Interface edits in a nanobody against a Corallococcus DUF2379 domain-containing protein

Target: MVEDLEGDWHQLRTLDTRVQQGGTMALDEPLRALLRRAGPSLAMTDSEVEAGLRTPEAAMALLHEMRQRVTEGSRRLGDALHRMYRLRDQGDLDGARQQLRDVLAVEVVPYYRELAEGQLADLD

Starting nanobody: QVQLQESGGGLVQPGGSLRLSCAASGDILGIETMGWYRQSPGKQRELVATISNGGTTNHVYSVKGRFTISRENAKNAWYLQMNSLKPEDTGVYYCHAKLFDLSESWGQGTQVTVSS

Predicted starting complex, target first:
Amino acid sequence: MVEDLEGDWHQLRTLDTRVQQGGTMALDEPLRALLRRAGPSLAMTDSEVEAGLRTPEAAMALLHEMRQRVTEGSRRLGDALHRMYRLRDQGDLDGARQQLRDVLAVEVVPYYRELAEGQLADLD
Amino acid sequence: QVQLQESGGGLVQPGGSLRLSCAASGDILGIETMGWYRQSPGKQRELVATISNGGTTNHVYSVKGRFTISRENAKNAWYLQMNSLKPEDTGVYYCHAKLFDLSESWGQGTQVTVSS
């Protein structure tokens, strides 16, 4: 299942980068299928995805939002882990746990939530 | 996006030492695991060692006790200290990053040649 996620997220990154660099994308069946398939992995409802599929402009915006969730969640988690390890090495375990709780307070992407929860459990 | 640049390769005699360096730039906080891989002539690229975001290291059996992966956070740099080098260590060494978003980045490689 991580392999499926990796593939979908790779396509999202590739397509969004192309669009942001001035390329165009047709709102064709492959794009529609990708956005529908990837939506749950990025905590988007079927309603949010279908609203994005109404026009090419909405679909490009949806694609970009999906890409941003992929990128920002990775940075948020990595930044939190860096702070967590520093605090743990200083002996501040409560502060270390709080870094992961702060991630979980805002992160909606299931994959990143699972990683944060695992790290929090490892501190206990 | 993370960009990786290796350095430190070269020609060395058996029993000698080299230190490889990998400089990273870009979204470095997103890096989950850094690794060193090598590719000998006629063989597939193989893992040598890894170091996680938290500092946990792993080395393959053939290099244990001889090679040490490490990092220097202040310089955004990772190292592979290679001691007691053998001819079978000859190959191109690649720095590799796996990110939390499941993407990967590779350096261009640096040649290590161990010969008498």

The site lay on the target's helices and was engaged mainly by the binder's CDR3 loop. Binder F100 rested on target S74, L77, G78 and L81, binder D101 formed a salt bridge with target R13, and binder L102 sat among target V2, L5, E6, W9 and Y111. In CDR1, binder L29 touched target D79. Numbering is sequential along each chain and follows no antibody scheme.

All structures and effects were derived from computational predictions, and none was measured. Each trial edited the current lead, initially the starting nanobody, and was compared with it.

In trial 1, the L29E+F100P variant showed greatly reduced predicted binding. It could not be placed reliably on the target. Glutamate may have repelled target D79, while proline removed an aromatic ring and constrained the CDR3 backbone, but the effects were not separated.

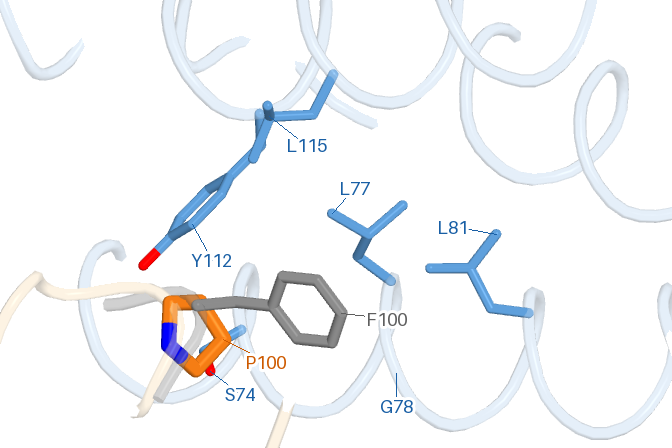
F100P overlaid on the earlier pose near target S74, L77, G78 and L81, with the old side chain gray, the new one orange and target residues blue. Here and below, any dashes link polar atoms that lie close in one sampled model; the text goes by what most predictions agree on, which may be fewer bonds.

In trial 2, D101R was predicted to leave the nanobody a far poorer binder. No dependable pose emerged. The aspartate had paired with target R13, so reversing its charge plausibly turned attraction into repulsion.

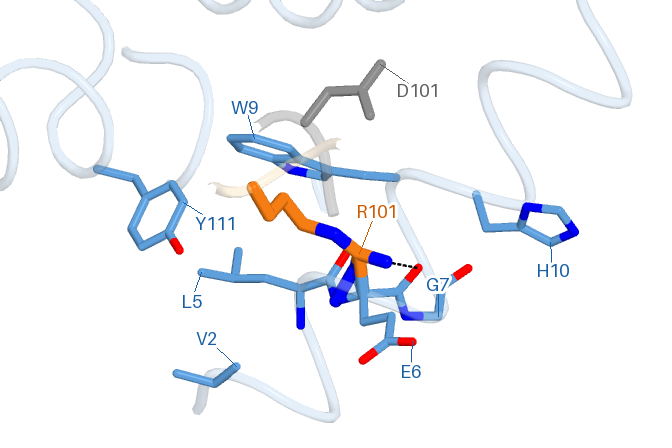
D101R with target V2, L5, E6, W9 and Y111.

Trial 3 introduced L102F: a better binder by prediction, and the new lead. Phenylalanine met the same target residues as leucine, perhaps fitting more snugly against aromatic W9 and Y111. CDR1 also gained contact with target R75 and backbone hydrogen bonds to D79 and S74.

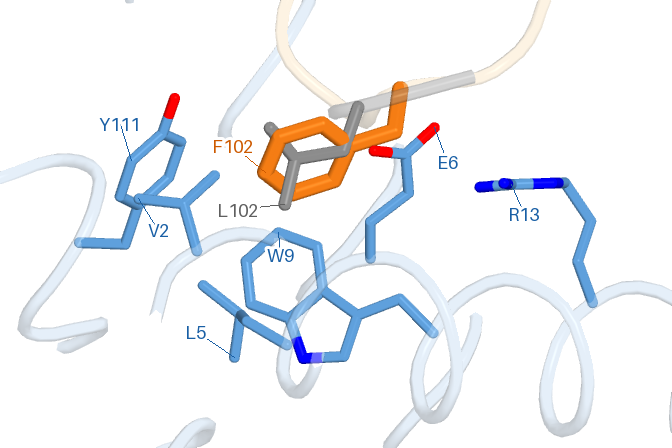
L102F with target V2, L5, E6, W9 and Y111.

For L99F+F102L in trial 4, computed affinity declined. Binder L99 had only grazed target S74, and F99 found no stable partner. The restored leucine lacked the ring's contacts with target V2 and W9, suggesting a looser fit.

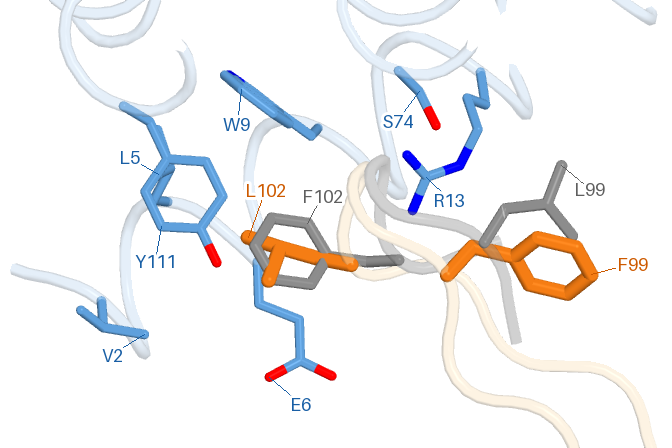
L99F+F102L with target V2, W9, S74 and Y111.

The L29N variant of trial 5 was expected to bind on par with the current lead and was not kept. Asparagine hydrogen-bonded to target D79 and reached G78 and H82. These gains may have been offset as binder D27 lost its salt bridge to target R75, and binder G30 its bond to target S74.

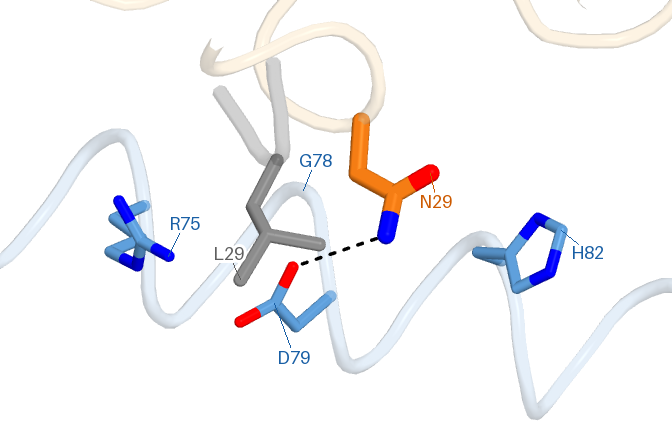
L29N with target R75, G78, D79 and H82.

Modelled binding after F102G, in trial 6, was sharply reduced. With no side chain, the residue merely brushed target E6 and R13, probably leaving the hydrophobic patch of V2, L5, W9 and Y111 uncovered.

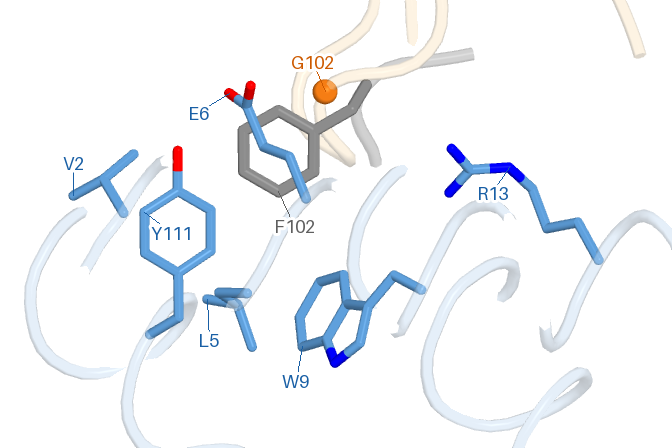
F102G with target V2, L5, E6, W9, R13 and Y111.

In trial 7, the D27Y+D101Q variant showed much weaker predicted binding. Tyrosine hydrogen-bonded to target D79 and the R75 backbone, and Q101 retained a backbone bond to target R13. However, the salt bridges to both arginines disappeared, and neutral contacts apparently could not replace them.

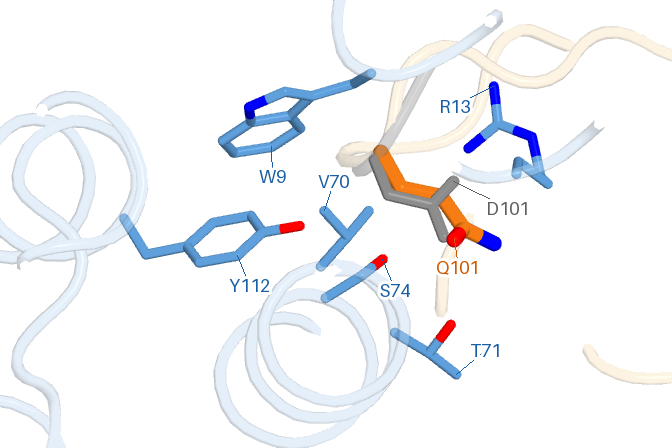
D101Q with target R13, V70 and S74.

In trial 8, D101E was predicted to leave binding about unchanged, and aspartate was retained. Glutamate preserved the salt bridge to target R13, the backbone hydrogen bonds and the packing against V70 and S74. Charge thus seemed to matter more here than exact length.

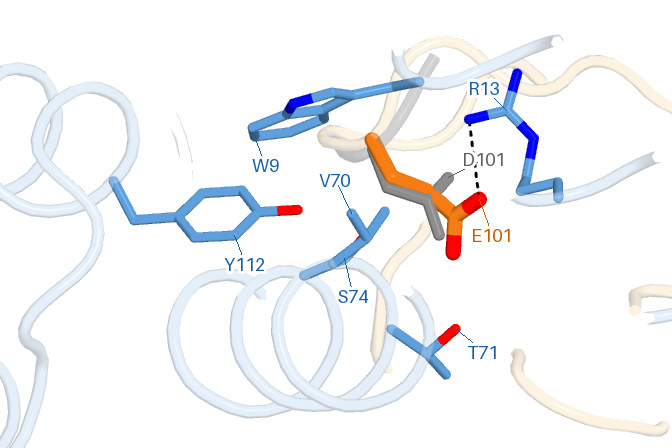
D101E with target R13, V70 and S74.

Trial 9 introduced D101W+F102Y: a far worse binder by prediction. Its placement was uncertain. Bulky tryptophan removed the charge facing target R13, a plausible cause, although the hydroxyl added at binder position 102 could also have contributed.

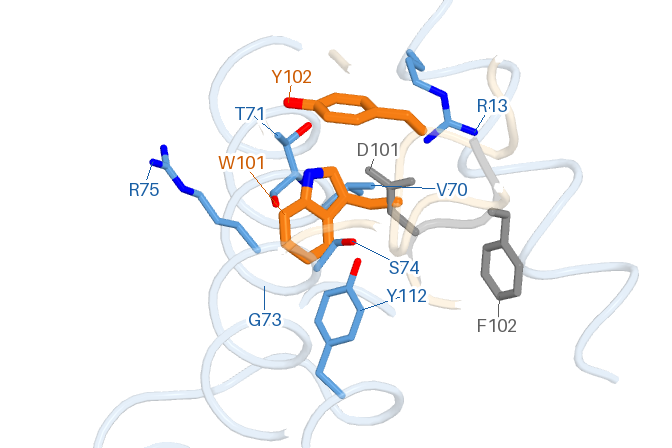
D101W+F102Y overlaid on the earlier pose near target R13, V70, S74 and Y112.

For L29T+F102I in trial 10, computed affinity fell. Threonine hydrogen-bonded to target D79, and isoleucine kept the ring's neighbours, but binder G30 and S103 lost their respective contacts with target S74 and R13. Either β-branched side chain may have shifted its loop.

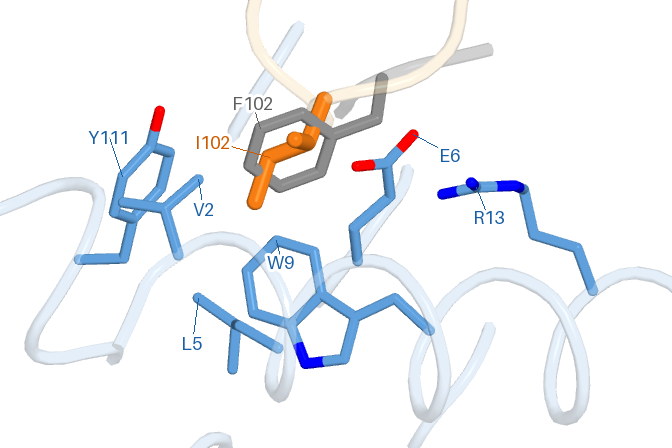
F102I with target V2, L5, E6, W9 and Y111.

The G30T+T33V variant of trial 11 was expected to bind more strongly than the current lead, which it replaced. T30 traded glycine's backbone bond to target S74 for packing against S74 and R75, while binder L29 shifted from target R75 to H82. The added packing may have helped, but an indirect effect of V33, which made no lasting target contact, could not be excluded.

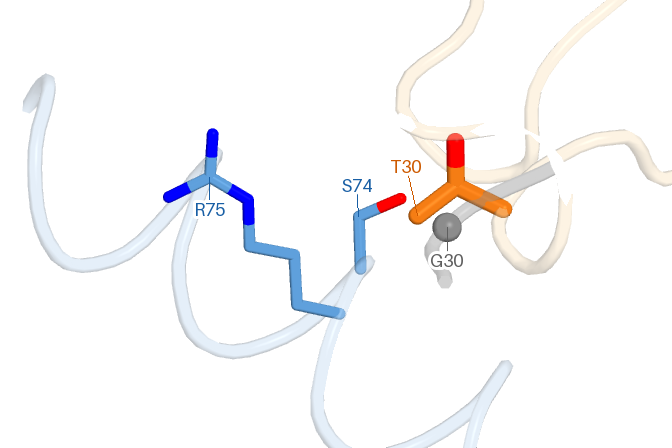
G30T with target S74 and R75.

Modelled binding after D101F, in trial 12, was greatly reduced. No reliable pose was obtained, consistent with a nonpolar ring being a poor substitute for the acid beside target R13.

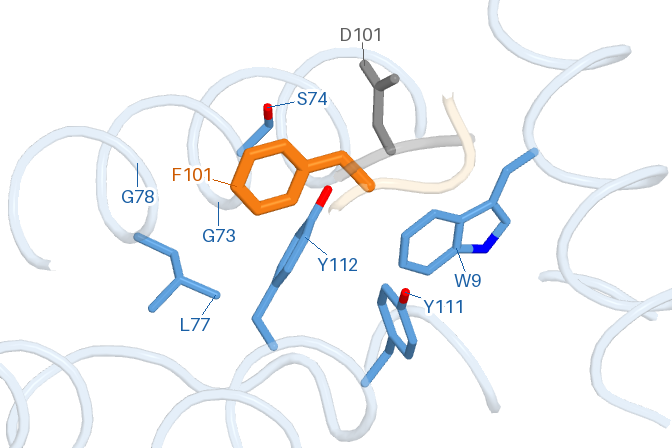
D101F with target W9, S74, L77 and Y112.

In trial 13, the L29V+T30D variant showed reduced predicted binding. The shorter valine lost target H82 and only skimmed R75, G78 and D79, which may explain the decline. Aspartate kept threonine's contacts but formed no salt bridge with target R75.

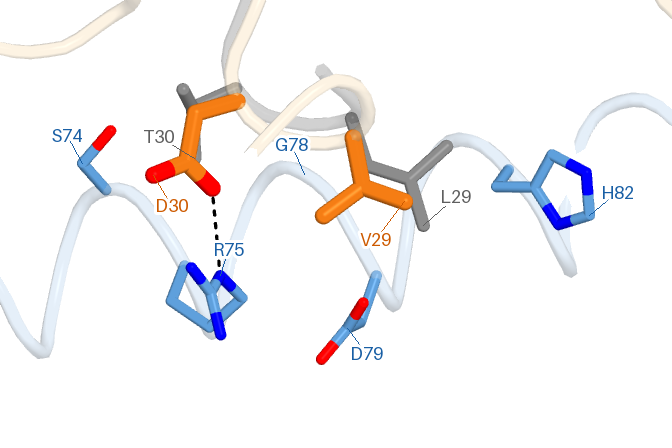
L29V+T30D with target S74, R75, G78, D79 and H82.

In trial 14, L29N+F102L was predicted to yield a better binder, which became the current lead. Asparagine kept target H82, added G78 and hydrogen-bonded to D79, while leucine covered the same patch as phenylalanine. Earlier, L29N alone had been neutral and L102 inferior to F102, so the benefit presumably depended on the pairing or on the T30 and V33 now present.

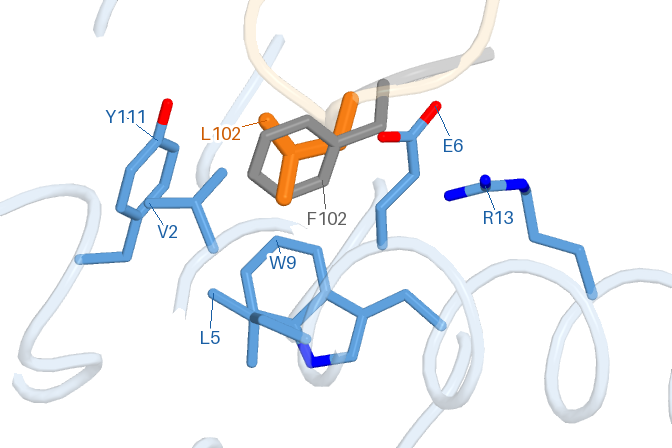
F102L with target V2, L5, E6, W9 and Y111.

Trial 15 introduced F100L: essentially no change in predicted binding, and no change of lead. Leucine gave up target G78 and L81 but gained a backbone hydrogen bond to Y112. Binder N53 also bonded to target Y85, perhaps compensating as binder D101 lost its R13 salt bridge and V70 contact.

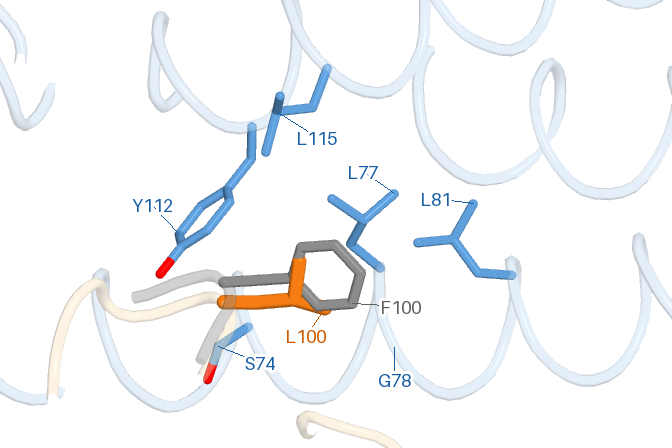
F100L with target S74, L77, G78, L81 and Y112.

For N29F+F100L in trial 16, computed affinity held steady, and neither edit was kept. F29 lay against target G78, D79 and H82 without asparagine's hydrogen bond, and L100 reached only target S74 and L77. Binder N53 and D101 changed as in trial 15, and gains and losses again appeared to balance.

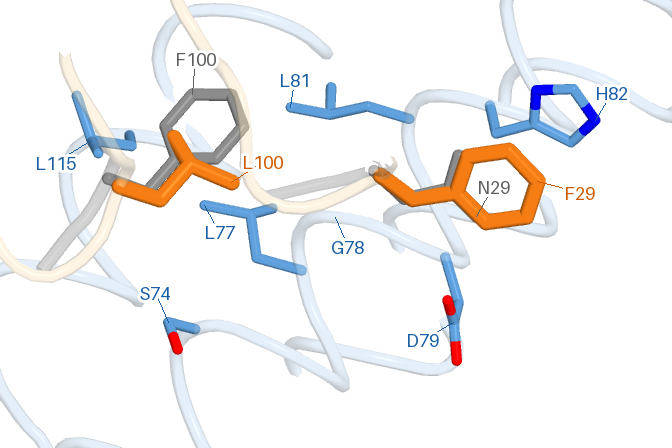
N29F+F100L with target S74, L77, G78, D79, L81 and H82.

The G54V+L102M variant of trial 17 was expected to bind more weakly than the current lead. In CDR2, valine settled against target Y85, which glycine had scarcely reached, while methionine lost target V2. Its flexible chain may have filled the hydrophobic patch less well, or valine may have strained CDR2.

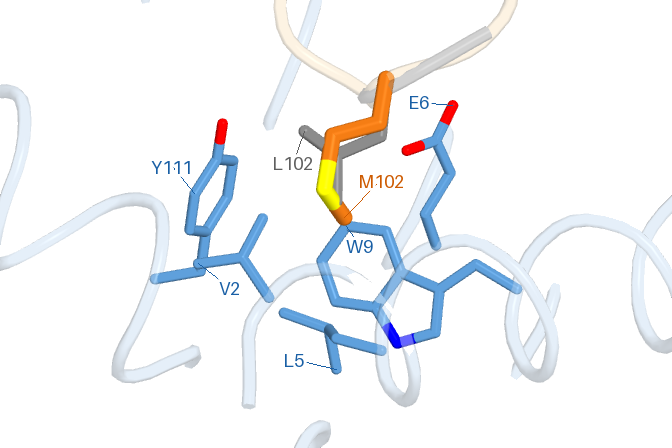
L102M with target V2, L5, E6, W9 and Y111.

The best design overall came from trial 14. It differed from the starting nanobody by L29N+G30T+T33V and was predicted to bind far better, with a confidently modelled interface.

Final nanobody: QVQLQESGGGLVQPGGSLRLSCAASGDINTIEVMGWYRQSPGKQRELVATISNGGTTNHVYSVKGRFTISRENAKNAWYLQMNSLKPEDTGVYYCHAKLFDLSESWGQGTQVTVSS

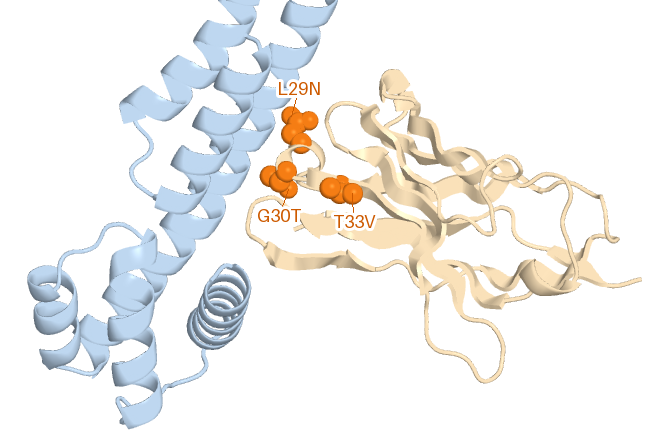
The final complex, with the target pale blue, the binder pale orange and side chains that differ from the start as orange spheres.

Overall, the predictions favored a binder anchored through CDR3. Position 101 called for an acid, aspartate or glutamate, facing target R13, although the salt bridge itself could lapse when other bonds formed. Position 102 needed a substantial hydrophobic side chain against target V2, L5, W9 and Y111, with leucine or phenylalanine serving in different leads. Position 100 accepted either of those residues against target S74 and L77. In CDR1, the favored combination placed N29 by target D79 and H82 and T30 by target S74 and R75, alongside V33 and the salt bridge from binder D27 to target R75.

The predictions argued most clearly against arginine or phenylalanine at binder position 101 and glycine at 102. Proline at 100, glutamine or tryptophan at 101, isoleucine or methionine at 102, and glutamate, threonine or valine at 29 also appeared in poorer designs, but only with other edits, so their individual costs remained uncertain.